The target was the protein component of ribonuclease P from Gammaproteobacteria, possibly a single domain of it.

Target sequence: MSAQTYGKTLRLLSPGDFKQVFDKATFRAPHQHFMLLACSNGLEHPRLGLVISKKNVRHAVNRNRIKRQVREYFRLHQQELPAIDCIFLARRGLDQVDSPTLVKQLQAQFKRLSKKALRDNP

Starting minibinder: MNRRRAAYLIIVMFLIMVSILKELVQEGDEEAAEFLERVRAIARKEPGEEVARELIELVREVRRKYGSSSEDIRMDLAFLKDLAEEIEEILRQ

The two are predicted to dock like this:
């Protein structure tokens, strides 16, 4: 289920799709070790994509742990989100953040992102 | 495989770049409007290595111009730097 949602987000990459970036309302919620990036979609539900590179999180066990935490948070809280395509981007140091701290940070940044999306998306 | 990842990262860079520049334009920054039009021109081109390199160079220019901005903008620019480095690494392979 979640993997197919990621694929649909990426299908905006045809030659004409770059122009659509300028038509979309976009929102950012940066943090020291990750960013949430979102754009409006034409669906009735949000979608999640993940960018967690080996460059930023070296060991696969940590990348998989972080993917699980972010996906689980998204699954449990998606009804609180507007209809956006959301991308989680990891930065170096994220693998050193313990699980309870990451959950608090996700809550704060998703709240910030949702606030921006509702304000700017009539 | 690497081509798909590079294309995905390029889209992410476009999204971040457009988002930052639109915000700066709304705050009255006229130079940001010029950068935004340059991003738009790049976005009209066929995807490929040349578009990637043009976008990466534009990212460097934007980072030079706005590198002493607010904490939030500086964090945004750091993500752009990381993405540009990863795309360059892919292109070298």
């Amino acid at each position: 289920m979640s993997a197919q949602t990621y694929g649909k987000t990426l299908r905006l990459l045809s030659p004409g799709d770059f122009k659509q970036v300028f038509d979309k309302a976009t929102f950012r919620a940066p943090h020291q070790h990750f960013m949430l990036l979102a754009c409006s979609n034409g669906l009735e539900h949000p979608r999640l994509g993940l960018v967690i590179s080996k460059k930023n999180v070296r060991h696969a066990v940590n990348r998989n742990r972080i993917k699980r935490q972010v996906r689980e948070y998204f699954r449990l809280h998606q009804q609180e989100l507007p209809a956006i395509d959301c991308i989680f981007l990891a930065r170096r140091g994220l693998d050193q953040v313990d699980s309870p701290t990451l959950v608090k940070q996700l809550q704060a940044q998703f709240k910030r992102l949702s606030k921006k999306a509702l304000r700017d998306n009539p | 495989m690497n081509r798909r990842r590079a294309a995905y990262l390029i889209i992410v860079m476009f999204l971040i770049m457009v988002s930052i520049l639109k915000e700066l334009v709304q705050e009255g920054d006229e130079e940001a409007a010029e950068f935004l039009e340059r991003v738009r021109a790049i976005a009209r081109k066929e995807p490929g290595e040349e578009v990637a390199r043009e976008l990466i160079e534009l990212v460097r220019e934007v980072r030079r111009k706005y590198g002493s901005s607010s904490e939030d903008i500086r964090m945004d620019l750091a993500f752009l730097k990381d993405l540009a480095e990863e795309i360059e690494e892919i292109l070298r392979q």

All structures and binding outcomes here came from computed predictions of the interface, and none was measured.

The first variant combined V12L and M75G, and was expected to hurt binding. In the binder's first helix, the longer leucine at 12 left target L89 for target V51. In the fourth helix, glycine gave up methionine's hold on target P30 and H31. Glycine offers no side chain and tends to loosen a helix, either of which may have mattered. The starting sequence remained the working design.

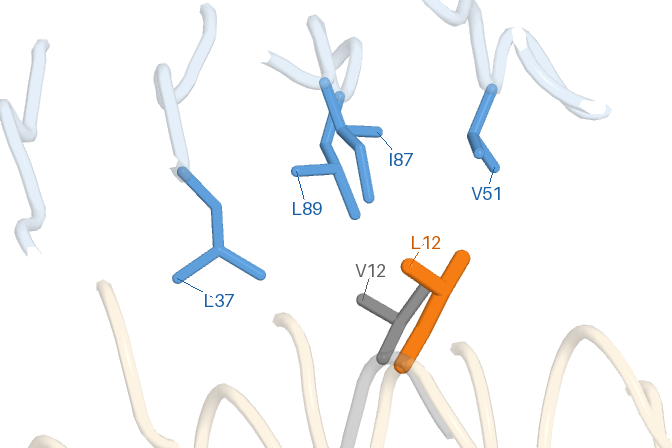
V12L with target L37, V51, I87 and L89, showing the old side chain in gray, the new one in orange and target residues in blue. Only one of the repeated predictions is pictured each time, with dashes for its possible hydrogen bonds; the text follows the consensus of the predictions, so the two can differ.

L15G, L83M and E85S together were also expected to hurt. Binder L15 had rested against target V21 and L37, which glycine hardly reached. On the fourth helix, methionine at 83 only grazed target L89, and serine at 85 lost the salt bridge to target K55. All three swaps thinned a contact, so none could be singled out.

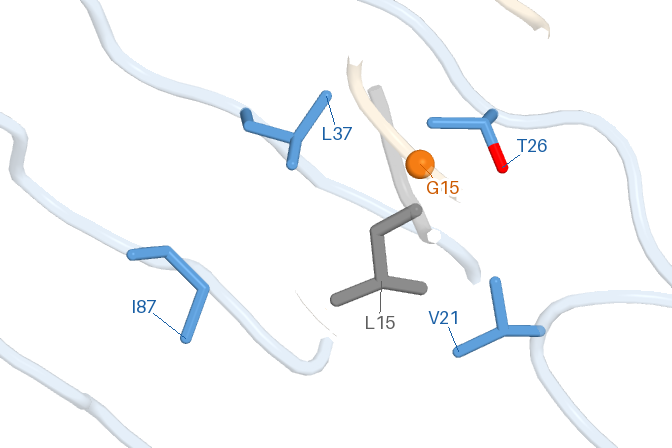
L15G with target V21, T26, L37 and I87.

Next came V18L with I20D, a pair expected to hurt considerably. Leucine at 18 kept valine's partners, target V21 and F22, and aspartate at 20 turned a nonpolar contact with target R28 into a salt bridge. Between them, however, binder S19 lost its hydrogen bonds to target T26 and R28. The swaps may have unseated this stretch of the first helix at a cost the new charge pair could not repay.

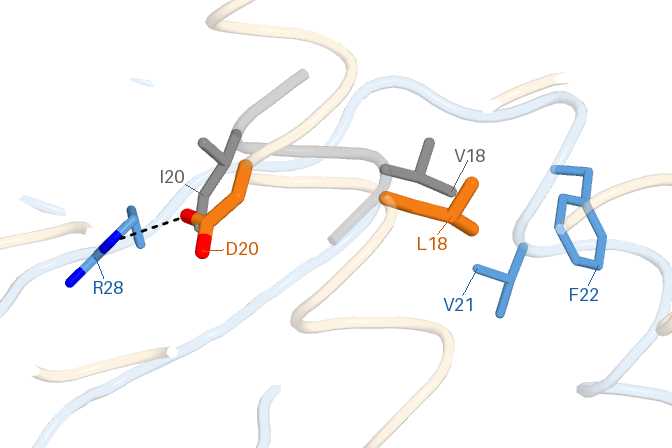
V18L and I20D with target V21, F22 and R28.

The variant carrying L9M, L36I and D76N was expected to hurt. Binder position 9 had hardly met the target, and isoleucine at 36 still lay against target F22. The clearest change was at 76, in the fourth helix, where neutral asparagine replaced aspartate's salt bridge to target R28 with a hydrogen bond and let go of target P30. Binder D72 shifted from target R112 to R28, apparently without making up the difference.

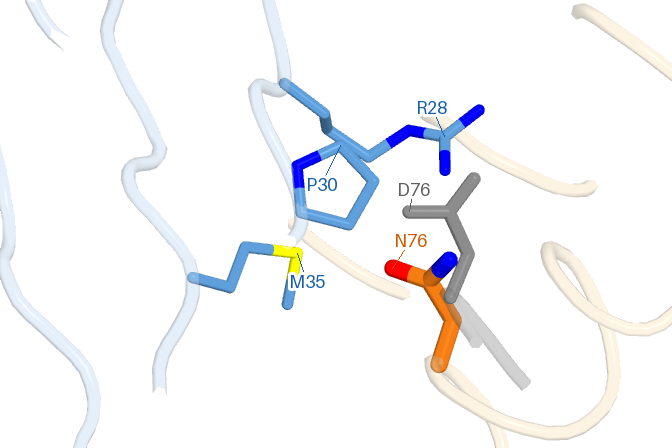
D76N with target R28, P30 and M35.

For L15I, R40F and A43G, the expectation was that they would hurt badly. Isoleucine at 15 retained target V21 and L37 and added T26, while phenylalanine at 40 met target F22 as arginine had. Glycine at 43 largely withdrew from target F18 and F22, and binder K22 and L36 also lost their contacts with F22. A poorer fit of the second helix around these aromatic rings was one plausible cause.

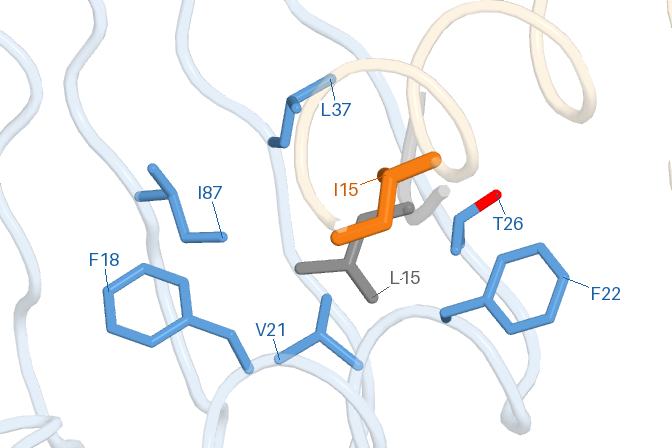
L15I with target F18, V21, F22, T26, L37 and I87.

D82S and E86R, both in the fourth helix, were expected to hurt a great deal. Serine at 82 lost aspartate's packing and salt bridge with target R91. Arginine at 86 only brushed target S53 and K55. The pair removed two acids and added a base opposite a positively charged surface, which probably made the two faces less complementary.

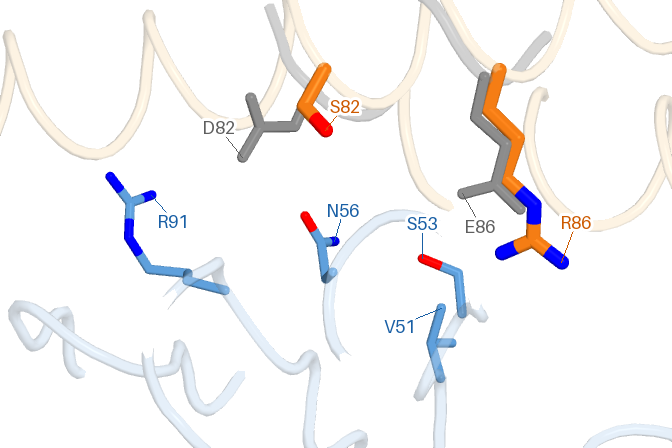
D82S and E86R with target V51, S53, N56 and R91.

Swapping in R5Y and E23W was expected to hurt. Binder position 5 made only glancing contact with the target before and after. At the other end of the first helix, E23 had formed a salt bridge with target R28, whereas tryptophan found no lasting partner. Binder I20 also came away from R28, so weaker engagement of that arginine seemed the likelier explanation.

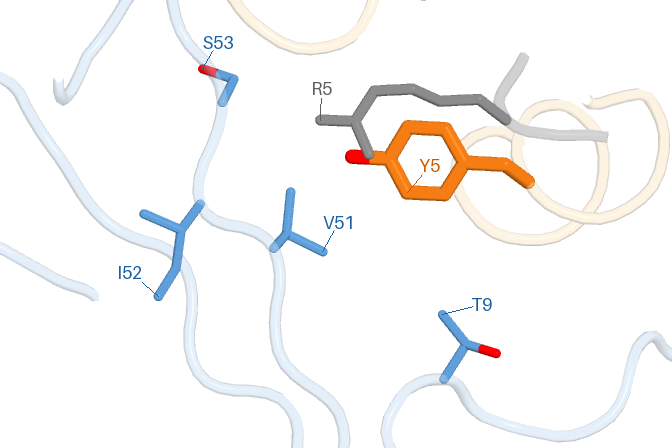
R5Y with target T9, V51, I52 and S53.

D72E with F79V was expected to help. The longer glutamate at 72 kept the salt bridge to target R112 and also reached target P30. Valine at 79 gave up phenylalanine's contact with target F34 but held M35, L89 and R91. Nearby, binder M75 gained target R91, and binder D82 exchanged its salt bridge to R91 for a hydrogen bond to target N56. A smaller residue at 79 may have let the fourth helix settle better, though neither swap was tested alone. Both entered the working design.

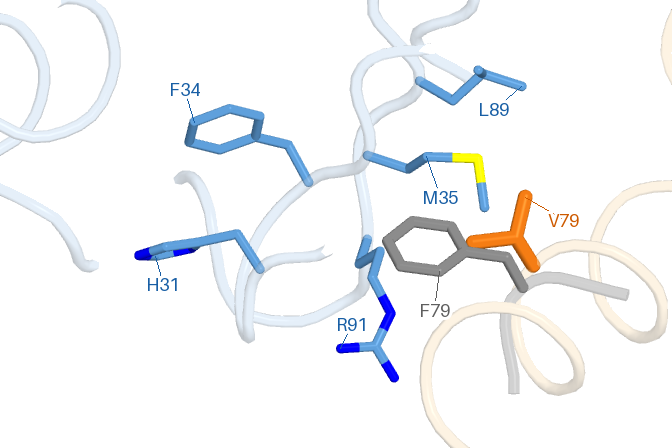
F79V with target H31, F34, M35, L89 and R91.

On that new background, L9M, L15F and R44Q were expected to hurt. Methionine at 9 lost touch with target V51, and position 44 stayed peripheral. Phenylalanine at 15 kept target V21 and L37 and extended to T26, A38 and C39, but binder I10 and P47 lost target F18, and binder F14 lost target V21. The larger ring may have won its contacts at its neighbors' expense.

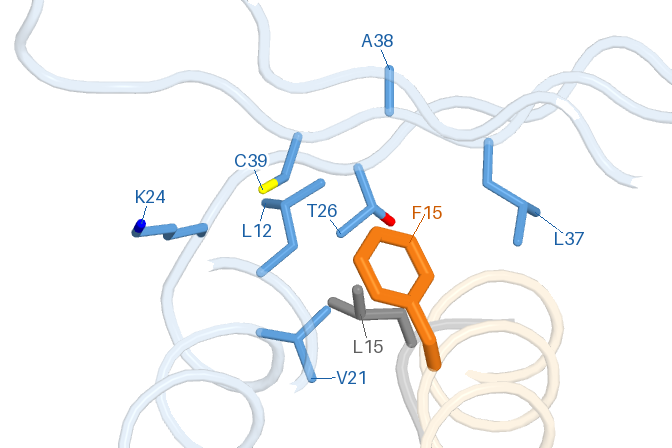
L15F with target L12, V21, K24, T26, L37, A38 and C39.

The conservative pair V39L and E86N was expected to hurt as well. Binder position 39, in the second helix, still leaned on target F22, and position 86 still only skimmed target S53. The contacts did not explain the result.

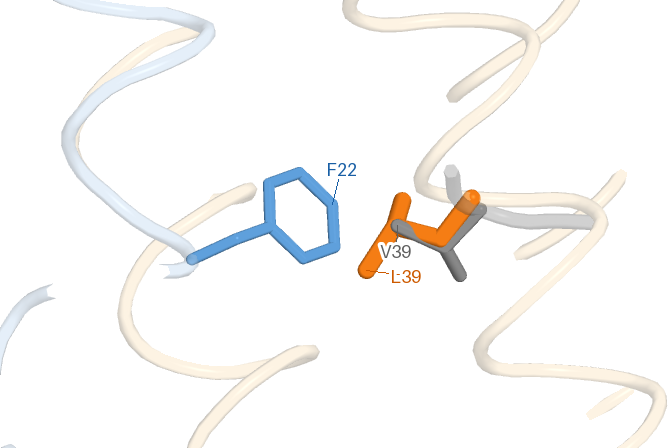
V39L with target F22.

V18A, E23Q and D82H made a variant that was expected to hurt severely. Alanine at 18 kept target F22 but fell short of V21. Glutamine at 23 reduced the salt bridge with target R28 to a hydrogen bond, and histidine at 82 lost the hydrogen bond to target N56. Less nonpolar contact and the removal of two negative charges could both have contributed.

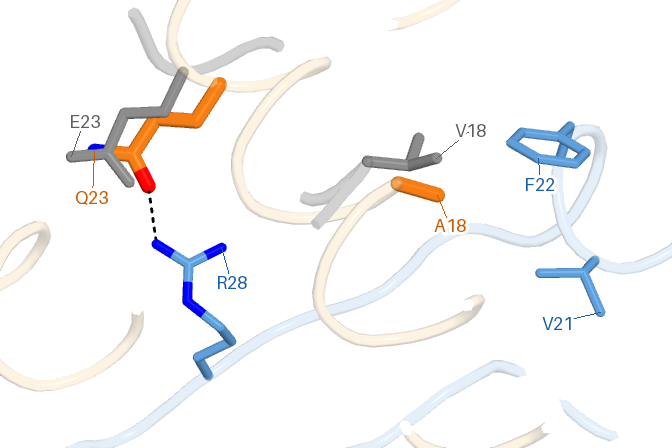
V18A and E23Q with target V21, F22 and R28.

Three swaps in the first helix, Y8L, F14L and I20M, were together expected to hurt. Tyrosine at 8 had spanned target Y6, L10 and V51, while leucine reached only L10. Leucine at 14 kept target F18 but lost V21, and methionine at 20 stayed against target R28. The aromatic rings seemed to cover this nonpolar surface better than leucines could.

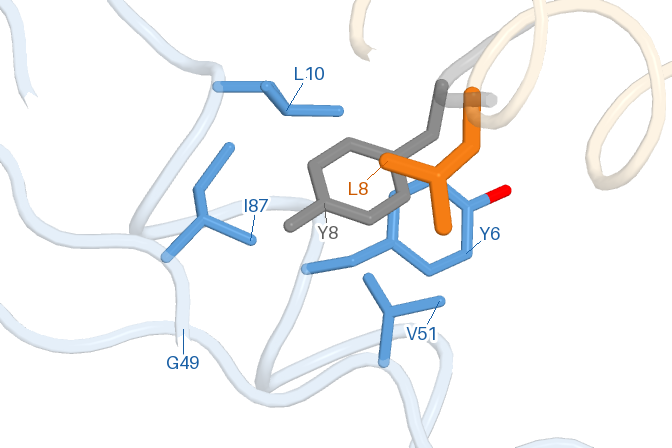
Y8L with target Y6, L10, G49, V51 and I87.

With Y8K and L9Q, the change was again expected to hurt. Neither new side chain made steady contact with the target, leaving the patch of target Y6, L10 and V51 without its partners. Lysine and glutamine favor water, which probably made them poor replacements on a largely hydrophobic site.

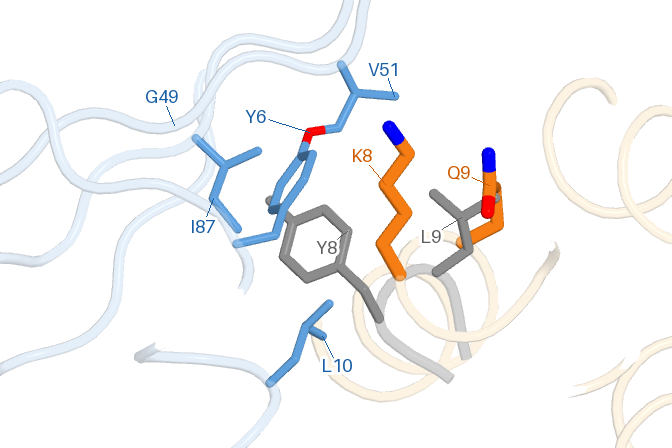
Y8K and L9Q with target Y6, L10, G49, V51 and I87.

The combination of I20W, V79W and E85D was expected to hurt substantially. Position 20 still met target R28, and aspartate at 85 preserved the salt bridge to target K55. Tryptophan at 79 added target F34 and A90 to valine's contacts. Yet binder F14 lost target V21, binder I16 lost target M35, and binder S19 lost its backbone hydrogen bond to R28, suggesting that the added bulk pried the first helix away.

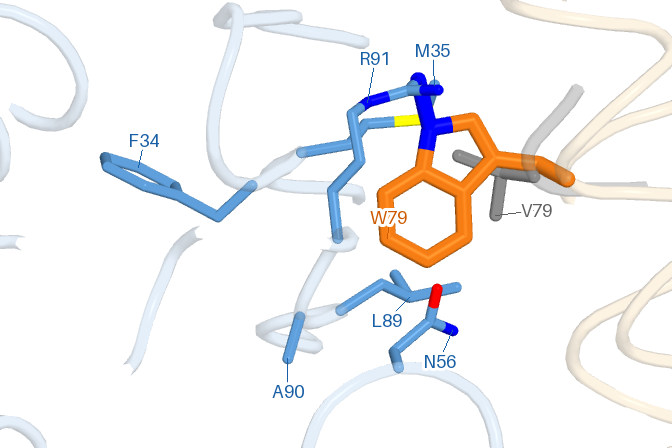
V79W with target F34, M35, N56, L89, A90 and R91.

L15M, R40L and E72W were expected to hurt heavily, and the binder was modelled in a different pose. Methionine at 15 left target V21 and L37, and leucine at 40 left target F22. Tryptophan at 72 lay against target R11 and R71, far from glutamate's partners P30 and R112. With the whole binder relocated, the new contacts said little about which swap was responsible.

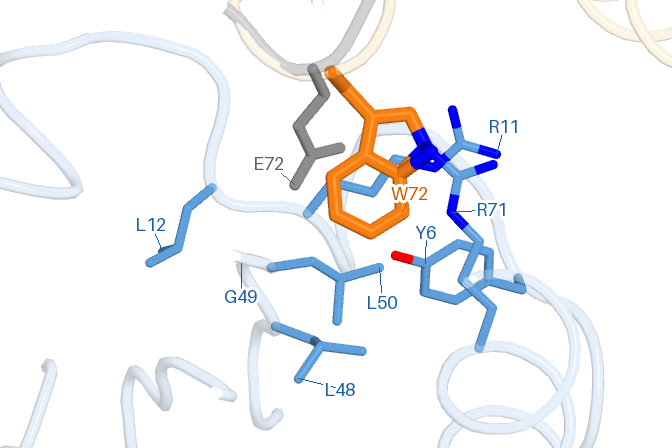
E72W, with the old binder laid onto the new pose, beside target Y6, R11, L12, L48, G49, L50 and R71.

A variant with R4Y, R5M and D76Q was expected to hurt. The two binder arginines had scarcely reached the target; tyrosine at 4 made no steady contact, and methionine at 5 picked up target M1 and Y6. Glutamine at 76 preserved the packing against target R28, P30 and M35, but offered R28 a hydrogen bond in place of a salt bridge. As with asparagine earlier, this suggested that the charge at 76 mattered.

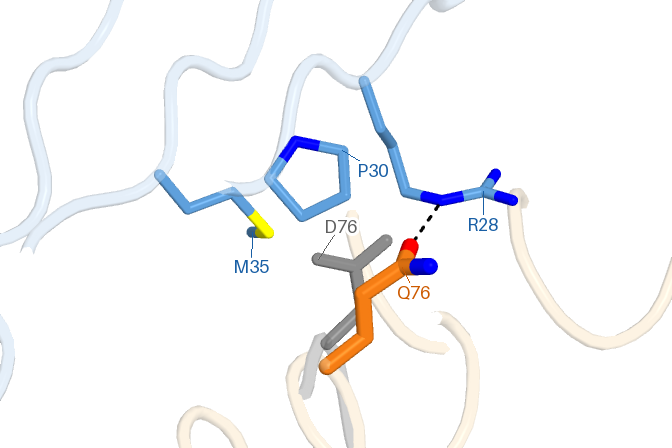
D76Q with target R28, P30 and M35.

Pairing M75E with V79W was expected to hurt markedly. Glutamate at 75 abandoned target P30 and H31 and only grazed R91. Tryptophan at 79 again spread onto target F34 and A90, and again the first helix lost contacts, with binder I10 leaving target F18 and binder F14 leaving target V21. That recurrence hinted that tryptophan was too large here, although the lost packing at 75 may also have counted.

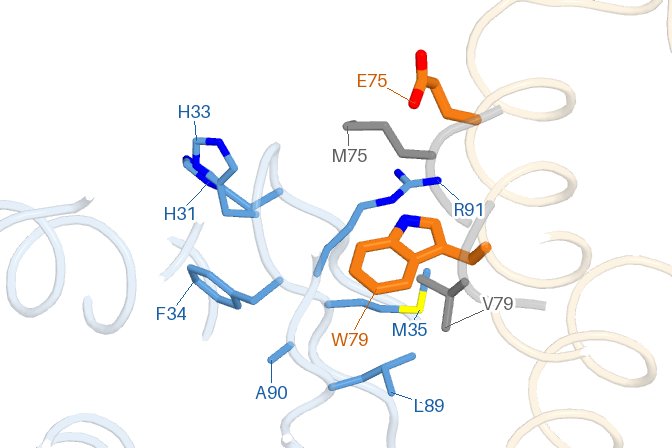
V79W and M75E with target H31, H33, F34, M35, L89, A90 and R91.

I11R, M75L and D82E were expected to help. Arginine at 11 kept isoleucine's contacts with target L13 and F18, presumably through the nonpolar part of its side chain. Leucine at 75 held target P30 and H31 while releasing R91. Glutamate at 82 retained the hydrogen bond to target N56 and added a salt bridge to R91, packing against R91 and R92, and a hydrogen bond to the R92 backbone. Its longer reach was the most visible gain, though no variant isolated it. All three swaps joined the working design.

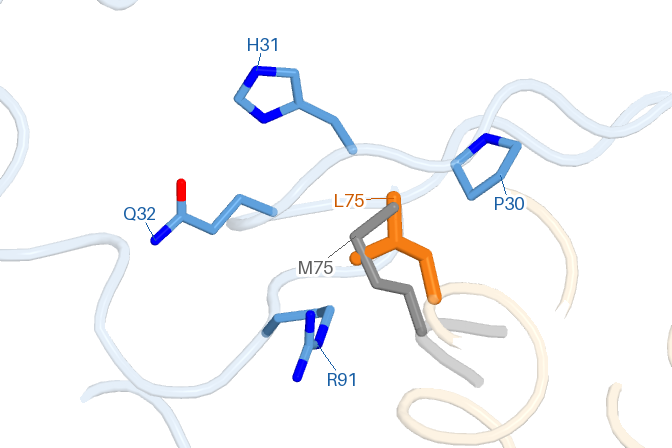
M75L with target P30, H31, Q32 and R91.

V18R with S19M was expected to hurt sharply. Arginine at 18 lost target V21 and kept only a faint contact with F22. Methionine at 19 lay against target T26, F27, R28 and L37, but without serine's hydrogen bonds to R28. The pose shifted, with binder I10 and R11 leaving target F18, and binder Y8, R11 and V12 moving onto target F22. These two sites probably needed compact side chains to hold the helix in register.

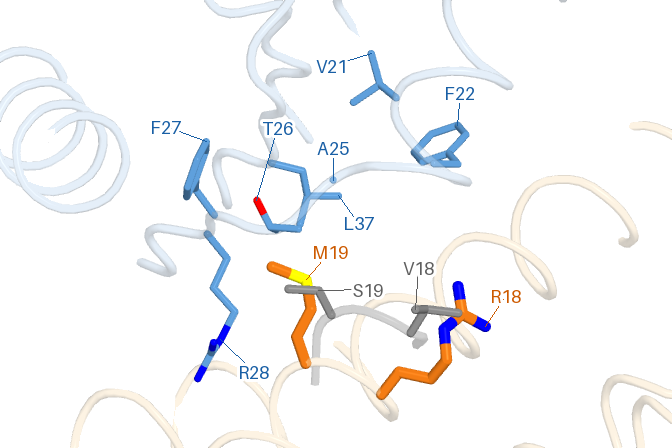
S19M and V18R with target V21, F22, A25, T26, F27, R28 and L37.

The best design overall carried I11R, D72E, M75L, F79V and D82E. Together these were expected to help greatly relative to the start, and the predicted interface was confident.

Final sequence: MNRRRAAYLIRVMFLIMVSILKELVQEGDEEAAEFLERVRAIARKEPGEEVARELIELVREVRRKYGSSSEEIRLDLAVLKELAEEIEEILRQ

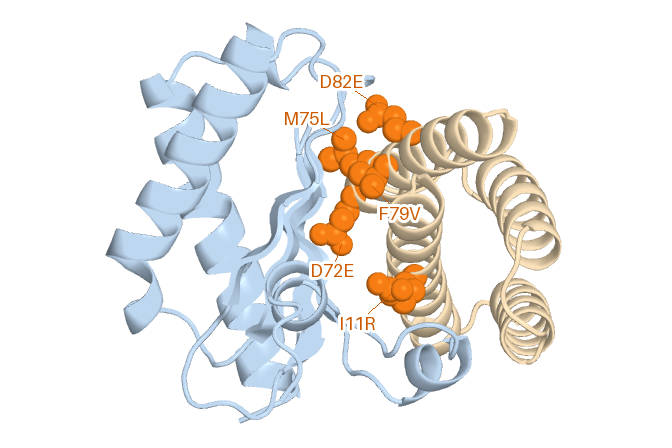
The final complex, with the target in pale blue, the binder in pale orange and the side chains that differ from the start as orange spheres.

Because swaps always came in groups, the preferences at single positions remained inferences. The predictions favored a close nonpolar fit around target F18, V21, F22 and L37, supplied by binder I10, F14, L15, I16 and V18 and backed by L36, V39, R40 and A43 in the second helix. Every variant that replaced binder L15 or V18 was expected to hurt, whether the new residue was larger or smaller. An aromatic residue at 8 suited target L10, and position 11 accepted either isoleucine or arginine.

Target R28 was the polar center, where the predictions favored a small hydrogen-bonding serine at binder 19 and acids at 23 and 76. Along the fourth helix, they favored a hydrophobic residue at 75 for target P30 and H31, and a compact one at 79 for target M35 and R91. Glutamates at 72 and 82 suited the basic residues at either end, reaching target R28 and K116, and target R91 and R92, respectively. The changes to avoid were neutralizing these acids, placing glycine at helical contact sites, and adding bulk at 15, 19 or 79, where extra local contacts came with losses elsewhere in the interface.